# Nanobody mutations against a Lachnospiraceae metal-dependent transcriptional regulator

The target was a metal-dependent transcriptional regulator from Lachnospiraceae, possibly one domain of it.

Target sequence: MNITVSKENYLKAILHLKTKNGHVRAVDVAVALGVKKPSVSIAFRKLASGNLIRVHENHEVDLTENGYAIASKINDSYVTFKQFLCSIGVPEEVAEHDACRIEHYLSPESIKGIRGIMTRTAE

Starting nanobody and first template, numbered sequentially: QVQLVESGGGLVQPGGSLRLSCAASGSISSFLEVGWYRQAPGEQRESVASMFRDGYTRYADSVKGRFTISRDNAKNTVALQMNSLKPEDTAVYYCHAILSEDGYVRHYWGQGTQVTVSS

Co-folded model of the target and the binder:
Amino acid sequence: MNITVSKENYLKAILHLKTKNGHVRAVDVAVALGVKKPSVSIAFRKLASGNLIRVHENHEVDLTENGYAIASKINDSYVTFKQFLCSIGVPEEVAEHDACRIEHYLSPESIKGIRGIMTRTAE
Amino acid sequence: QVQLVESGGGLVQPGGSLRLSCAASGSISSFLEVGWYRQAPGEQRESVASMFRDGYTRYADSVKGRFTISRDNAKNTVALQMNSLKPEDTAVYYCHAILSEDGYVRHYWGQGTQVTVSS
Repeated sequence: MNITVSKENYLKAILHLKTKNGHVRAVDVAVALGVKKPSVSIAFRKLASGNLIRVHENHEVDLTENGYAIASKINDSYVTFKQFLCSIGVPEEVAEHDACRIEHYLSPESIKGIRGIMTRTAE
Repeated sequence: QVQLVESGGGLVQPGGSLRLSCAASGSISSFLEVGWYRQAPGEQRESVASMFRDGYTRYADSVKGRFTISRDNAKNTVALQMNSLKPEDTAVYYCHAILSEDGYVRHYWGQGTQVTVSS
């Protein structure tokens, strides 16, 4: 299945909310992403059809292993790029905003390179 | 079902060190992710350090260079070595694990261990 930036944002939000609260429902995701609940319902159907999440009878949502892999990779890109920006003097709020926007487009090779710079510079 | 039990918390002076340990009932080599979170009173729980199945580690900016996560597959434990402790490191520290069960991902938490950094 082809994945979009919007779908990646949903998967990342589900991972975060599951970690934070222990459970995830459509309303929690709607609040976290600033979108309307019907939009979340549509996204959940697409994600479930792609075997990226499971929506249970009690309306709670869990990631599949495939959904976790995508969410985890996106979160890793976010954290790495935010830390890089902060290390070069970017204010934290700006770094968070930019990292959220860029996280979807960073290749594994680019992330590896960024980490390499951060390790050498921090010494 | 996985159970996680933390140990090693306590009271320490600023600049001191502590080593937290997390004993797991399941094989830690099969976890997708394992790590440590902390929560101070009135604050949200935050990630401190994570280790992934492939051995990659990630740290919060606030602890980078001072904390080290490690695992011991023979002892089935995950450790957090905390050096150069500061009062702002005071929190309850939780062991956290993620693994795949029955086609989807499950999260497991320990009960937490208190770390207090104070003069």

All structures and binding effects described here were predicted by computation, not measured in a laboratory.

## Trial 1: E33->G and H107->V

Binder E33 in CDR1 hydrogen-bonded to target Y68, and H107 in CDR3 lay against target K18 and T19. Weaker binding was computed for E33->G with H107->V. G33 had no steady contact and V107 only grazed its partners, suggesting that the shorter side chains lacked reach.

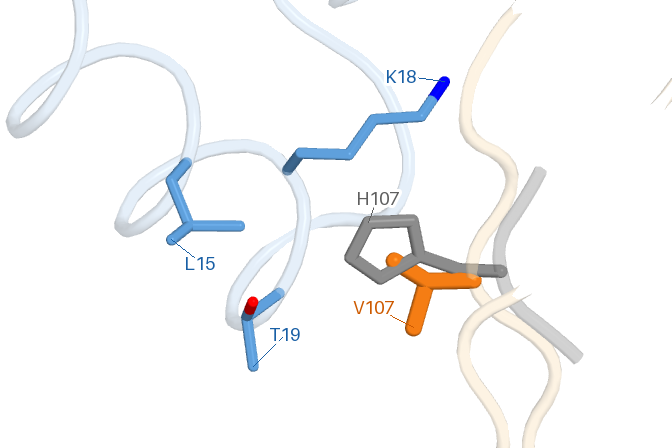
H107->V beside target L15, K18 and T19, with the old side chain gray, the new one orange and target residues blue. Dashes in these pictures mark polar contacts in a single prediction; a bond that most other predictions lack is treated as absent in the text.

## Trial 2: Y56->L and D102->Y

Binder Y56 in CDR2 touched and hydrogen-bonded to target D76 and R115, while the backbone of D102 in CDR3 bonded to target R54. Predicted binding trailed the template's by far. The variant could not be placed reliably, so no contacts explained the loss.

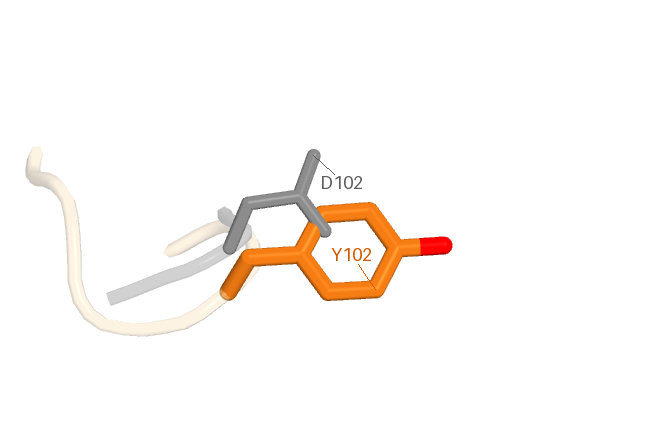
D102->Y overlaid on the template's pose, with no target residue close enough to draw.

## Trial 3: Y56->W and Y104->F

Binder Y56 bridged target D76 and R115, and Y104 in CDR3 rested on target H56 and D62. With both mutated, binding dropped, per the model. W56 bonded only to target D76, and F104 shifted to target R54 and T64. Binder R58 lost its salt bridge to target D76, perhaps because the bulkier indole displaced CDR2.

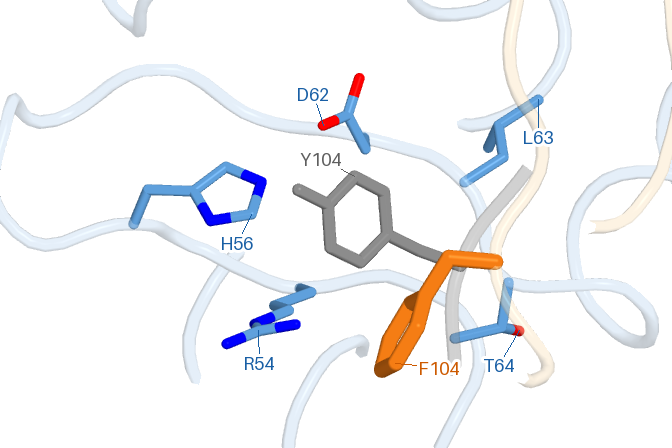
Y104->F among target R54, H56, D62, L63 and T64.

## Trial 4: E33->I and V105->I

Binder E33 bonded to target Y68. V105 in CDR3 nestled against target L63 and Y68, sharing a backbone hydrogen bond with the former. Much weaker binding was computed for the two isoleucines. No dependable complex emerged, leaving a lost hydrogen bond and crowding as possible causes.

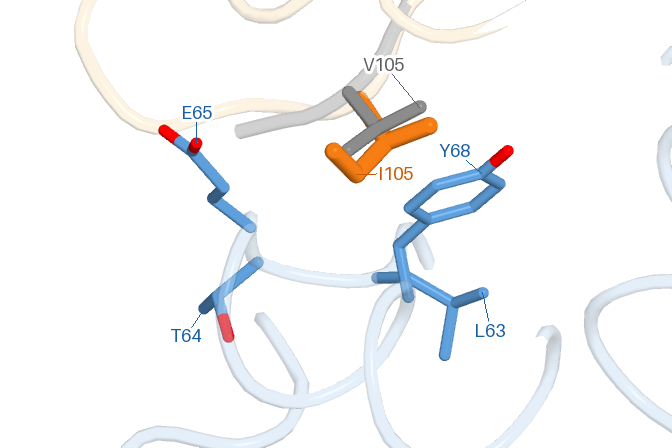
V105->I overlaid on the template's pose, with target L63, T64, E65 and Y68.

## Trial 5: Y56->L and G103->H

Binder Y56 bonded to target D76 and R115, whereas G103 in CDR3 merely brushed target R54, T64 and E65. The variant's modelled binding fell short of the template's. L56 touched only target R115, H103 made little contact, and neighbouring D102 lost its bond to target R54. Leucine's inability to hydrogen-bond and a disturbed loop may both have contributed.

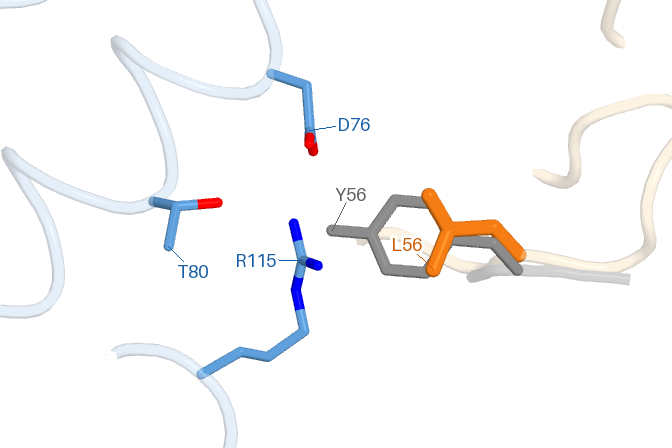
Y56->L near target D76, T80 and R115.

## Trial 6: Y56->W and Y104->D

This trial replaced the binder tyrosines facing target D76 and R115 (Y56) and target H56 and D62 (Y104). Binding fell steeply in the prediction. The placement was uncertain, though D104 may have been repelled by target D62.

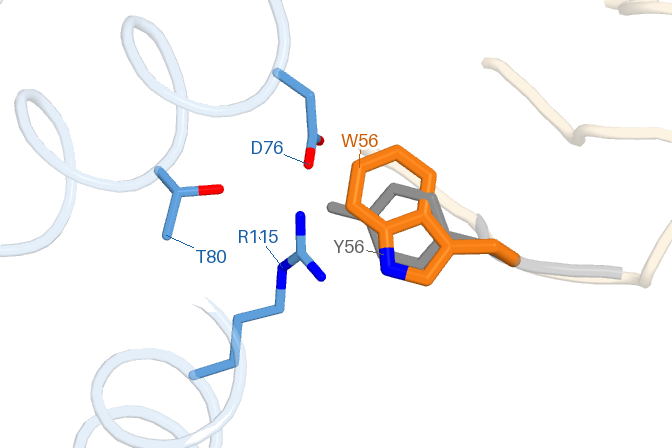
Y56->W overlaid on the template's pose, with target D76, T80 and R115.

## Trial 7: G103->Y and V105->W

Binder G103 skimmed the target, while V105 sat against target L63 and Y68. The calculation gave far weaker binding for the aromatic pair. It yielded no trustworthy arrangement; large rings plausibly kept CDR3 from approaching closely.

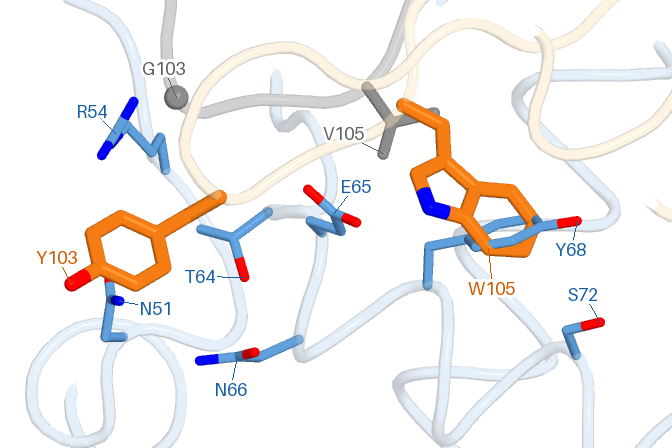
V105->W and G103->Y overlaid on the template's pose, with target N51, R54, T64, E65, N66, Y68 and S72.

## Trial 8: S100->N and G103->Y

In CDR3, binder S100 touched target E65, which G103 also grazed. Expected binding lagged far behind the template's. No reliable contacts were available, but the loop may have needed glycine's small size or backbone freedom.

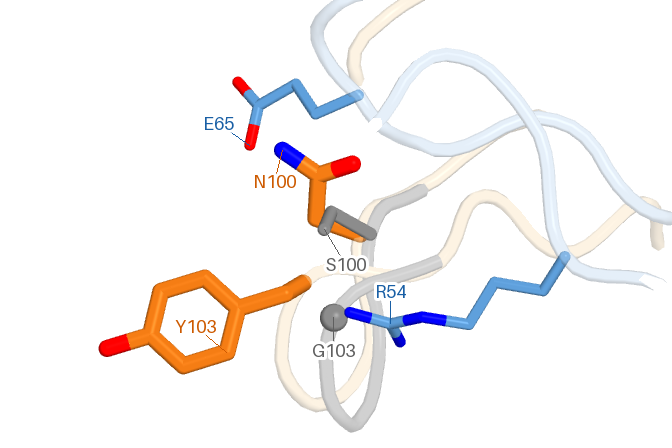
G103->Y and S100->N overlaid on the template's pose, with target R54 and E65.

## Trial 9: G103->F and V105->F

Phenylalanines replaced binder G103, which scarcely met the target, and V105, which contacted target L63 and Y68. Binding dropped sharply, according to the model. The complex was again poorly defined, consistent with too much bulk at either position.

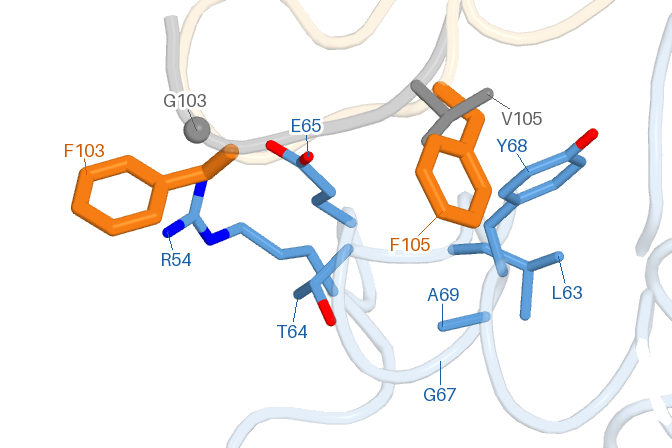
G103->F and V105->F overlaid on the template's pose, with target R54, L63, T64, E65, G67, Y68 and A69.

## Trial 10: E33->I and Y56->R

Binder E33 hydrogen-bonded to target Y68, and binder Y56 to target D76 and R115. Much weaker binding was computed for this pair. The variant had no credible placement, but isoleucine could not supply glutamate's hydrogen bond, and R56 may have repelled target R115.

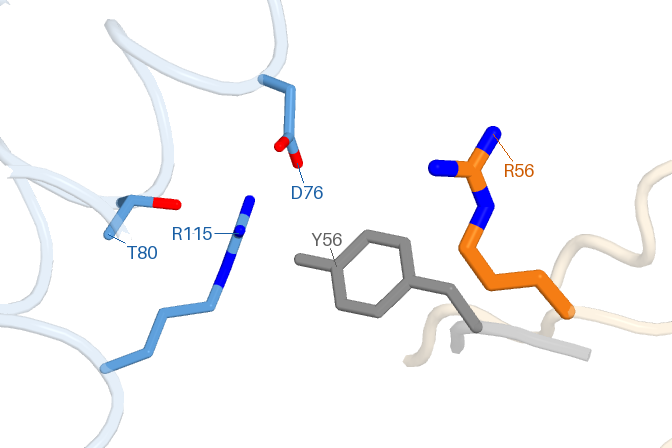
Y56->R near target D76, T80 and R115.

## Trial 11: Y56->H and H107->F

Binder Y56 spanned target D76 and R115, and binder H107 leaned on target K18 and T19. Predicted binding surpassed the template's, and this variant became the template.

Binder H56 kept a hydrogen bond to target D76 and still touched target R115. F107 additionally reached target L15, and binder G103 gained a backbone bond to target E65, although several other CDR3 contacts lapsed. A compact polar ring at 56, wider nonpolar contact at 107, or both could explain the gain.

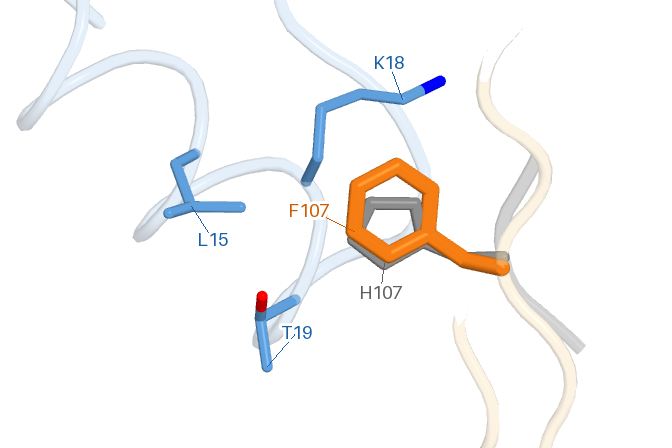
H107->F beside target L15, K18 and T19.

## Trial 12: H56->Y and V105->L

Binder H56 bonded to target D76, and binder V105 rested on target L63 and Y68. With tyrosine restored and leucine introduced, modelled binding fell steeply. No reliable complex was found. Because the starting design had accommodated Y56, a poor fit of leucine was the likelier cause, though it was not tested alone.

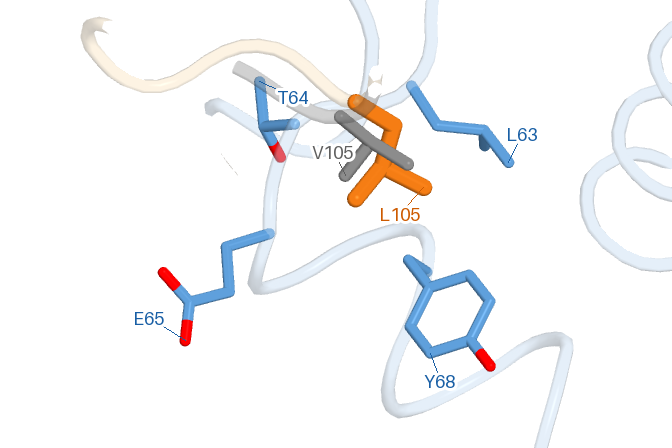
V105->L overlaid on the template's pose, with target L63, T64, E65 and Y68.

## Trial 13: R58->Q and F107->Q

Binder R58 in CDR2 formed a salt bridge with target D76 and touched target V79, while F107 covered target L15, K18 and T19. Tighter binding was computed for the two glutamines, and both joined the template.

Q58 hydrogen-bonded to target D76 and retained the V79 contact. Q107 lay along target K18 and T19, hydrogen-bonding to the latter, and binder framework residue D61 gained a salt bridge to target K82. Glutamine's combination of an aliphatic stem and a polar tip may have suited either of these partly polar helical surfaces.

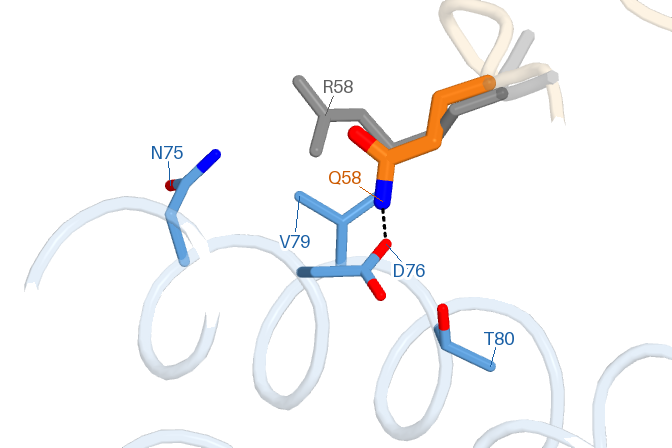
R58->Q near target N75, D76, V79 and T80.

## Trial 14: I98->L and Y104->Q

In CDR3, binder I98 contacted target Y68, and Y104 now rested on target R54. The variant trailed the template in predicted binding. L98 kept its partner, while Q104 hydrogen-bonded to target H56 and touched target D62. Binder Q107 traded its contacts with target T19 for a bond to the target K18 backbone, possibly a poor exchange.

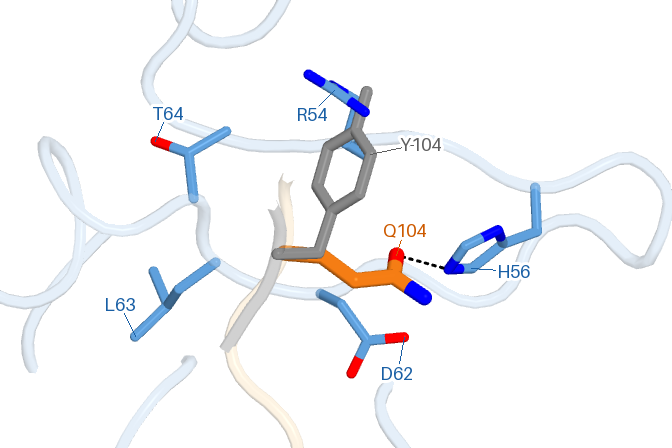
Y104->Q among target R54, H56, D62, L63 and T64.

## Trial 15: L32->K and H56->Y

Binder L32 in CDR1 lay against target E65 and Y68, and binder H56 bonded to target D76. With both mutated, binding dropped greatly, per the model. K32 formed a salt bridge with target E65, but binder R53 lost its own, and Y56 made no bond to target D76. The lysine may simply have displaced an existing partner, adding little to offset the losses.

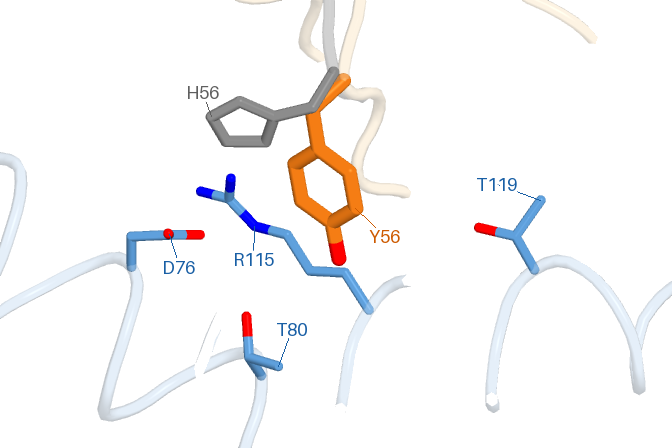
H56->Y near target D76, T80, R115 and T119.

## Overall best design

The best design came from trial 13 and carried Y56->H, R58->Q and H107->Q. Its modelled interface was confident, and it was predicted to bind far better than the start.

Sequence: QVQLVESGGGLVQPGGSLRLSCAASGSISSFLEVGWYRQAPGEQRESVASMFRDGHTQYADSVKGRFTISRDNAKNTVALQMNSLKPEDTAVYYCHAILSEDGYVRQYWGQGTQVTVSS

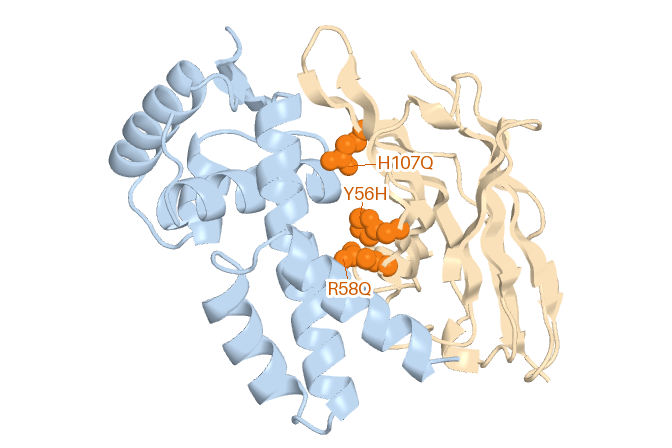
The whole final complex, with the target pale blue, the binder pale orange and side chains that differ from the start as orange spheres.

## What the predictions favored

Mutations always came in pairs, so preferences at single positions remained inferences. The predictions favored neutral hydrogen-bonding side chains against the target's helices: binder H56 and Q58 at target D76, and binder Q107 at target T19. Binder Y37 and W109 also met target T19, while binder Y59, D61 and K64 held the patch at target K82 and Q83.

Around target Y68, the favored binder kept aliphatic L32, I98 and V105, with E33 supplying a hydrogen bond. CDR3 retained small S100 and G103 and aromatic Y104. The predictions argued against enlarging binder positions 103 or 105, removing the carboxylate at 33, replacing the tyrosine at 104, or placing leucine, tryptophan or arginine at 56.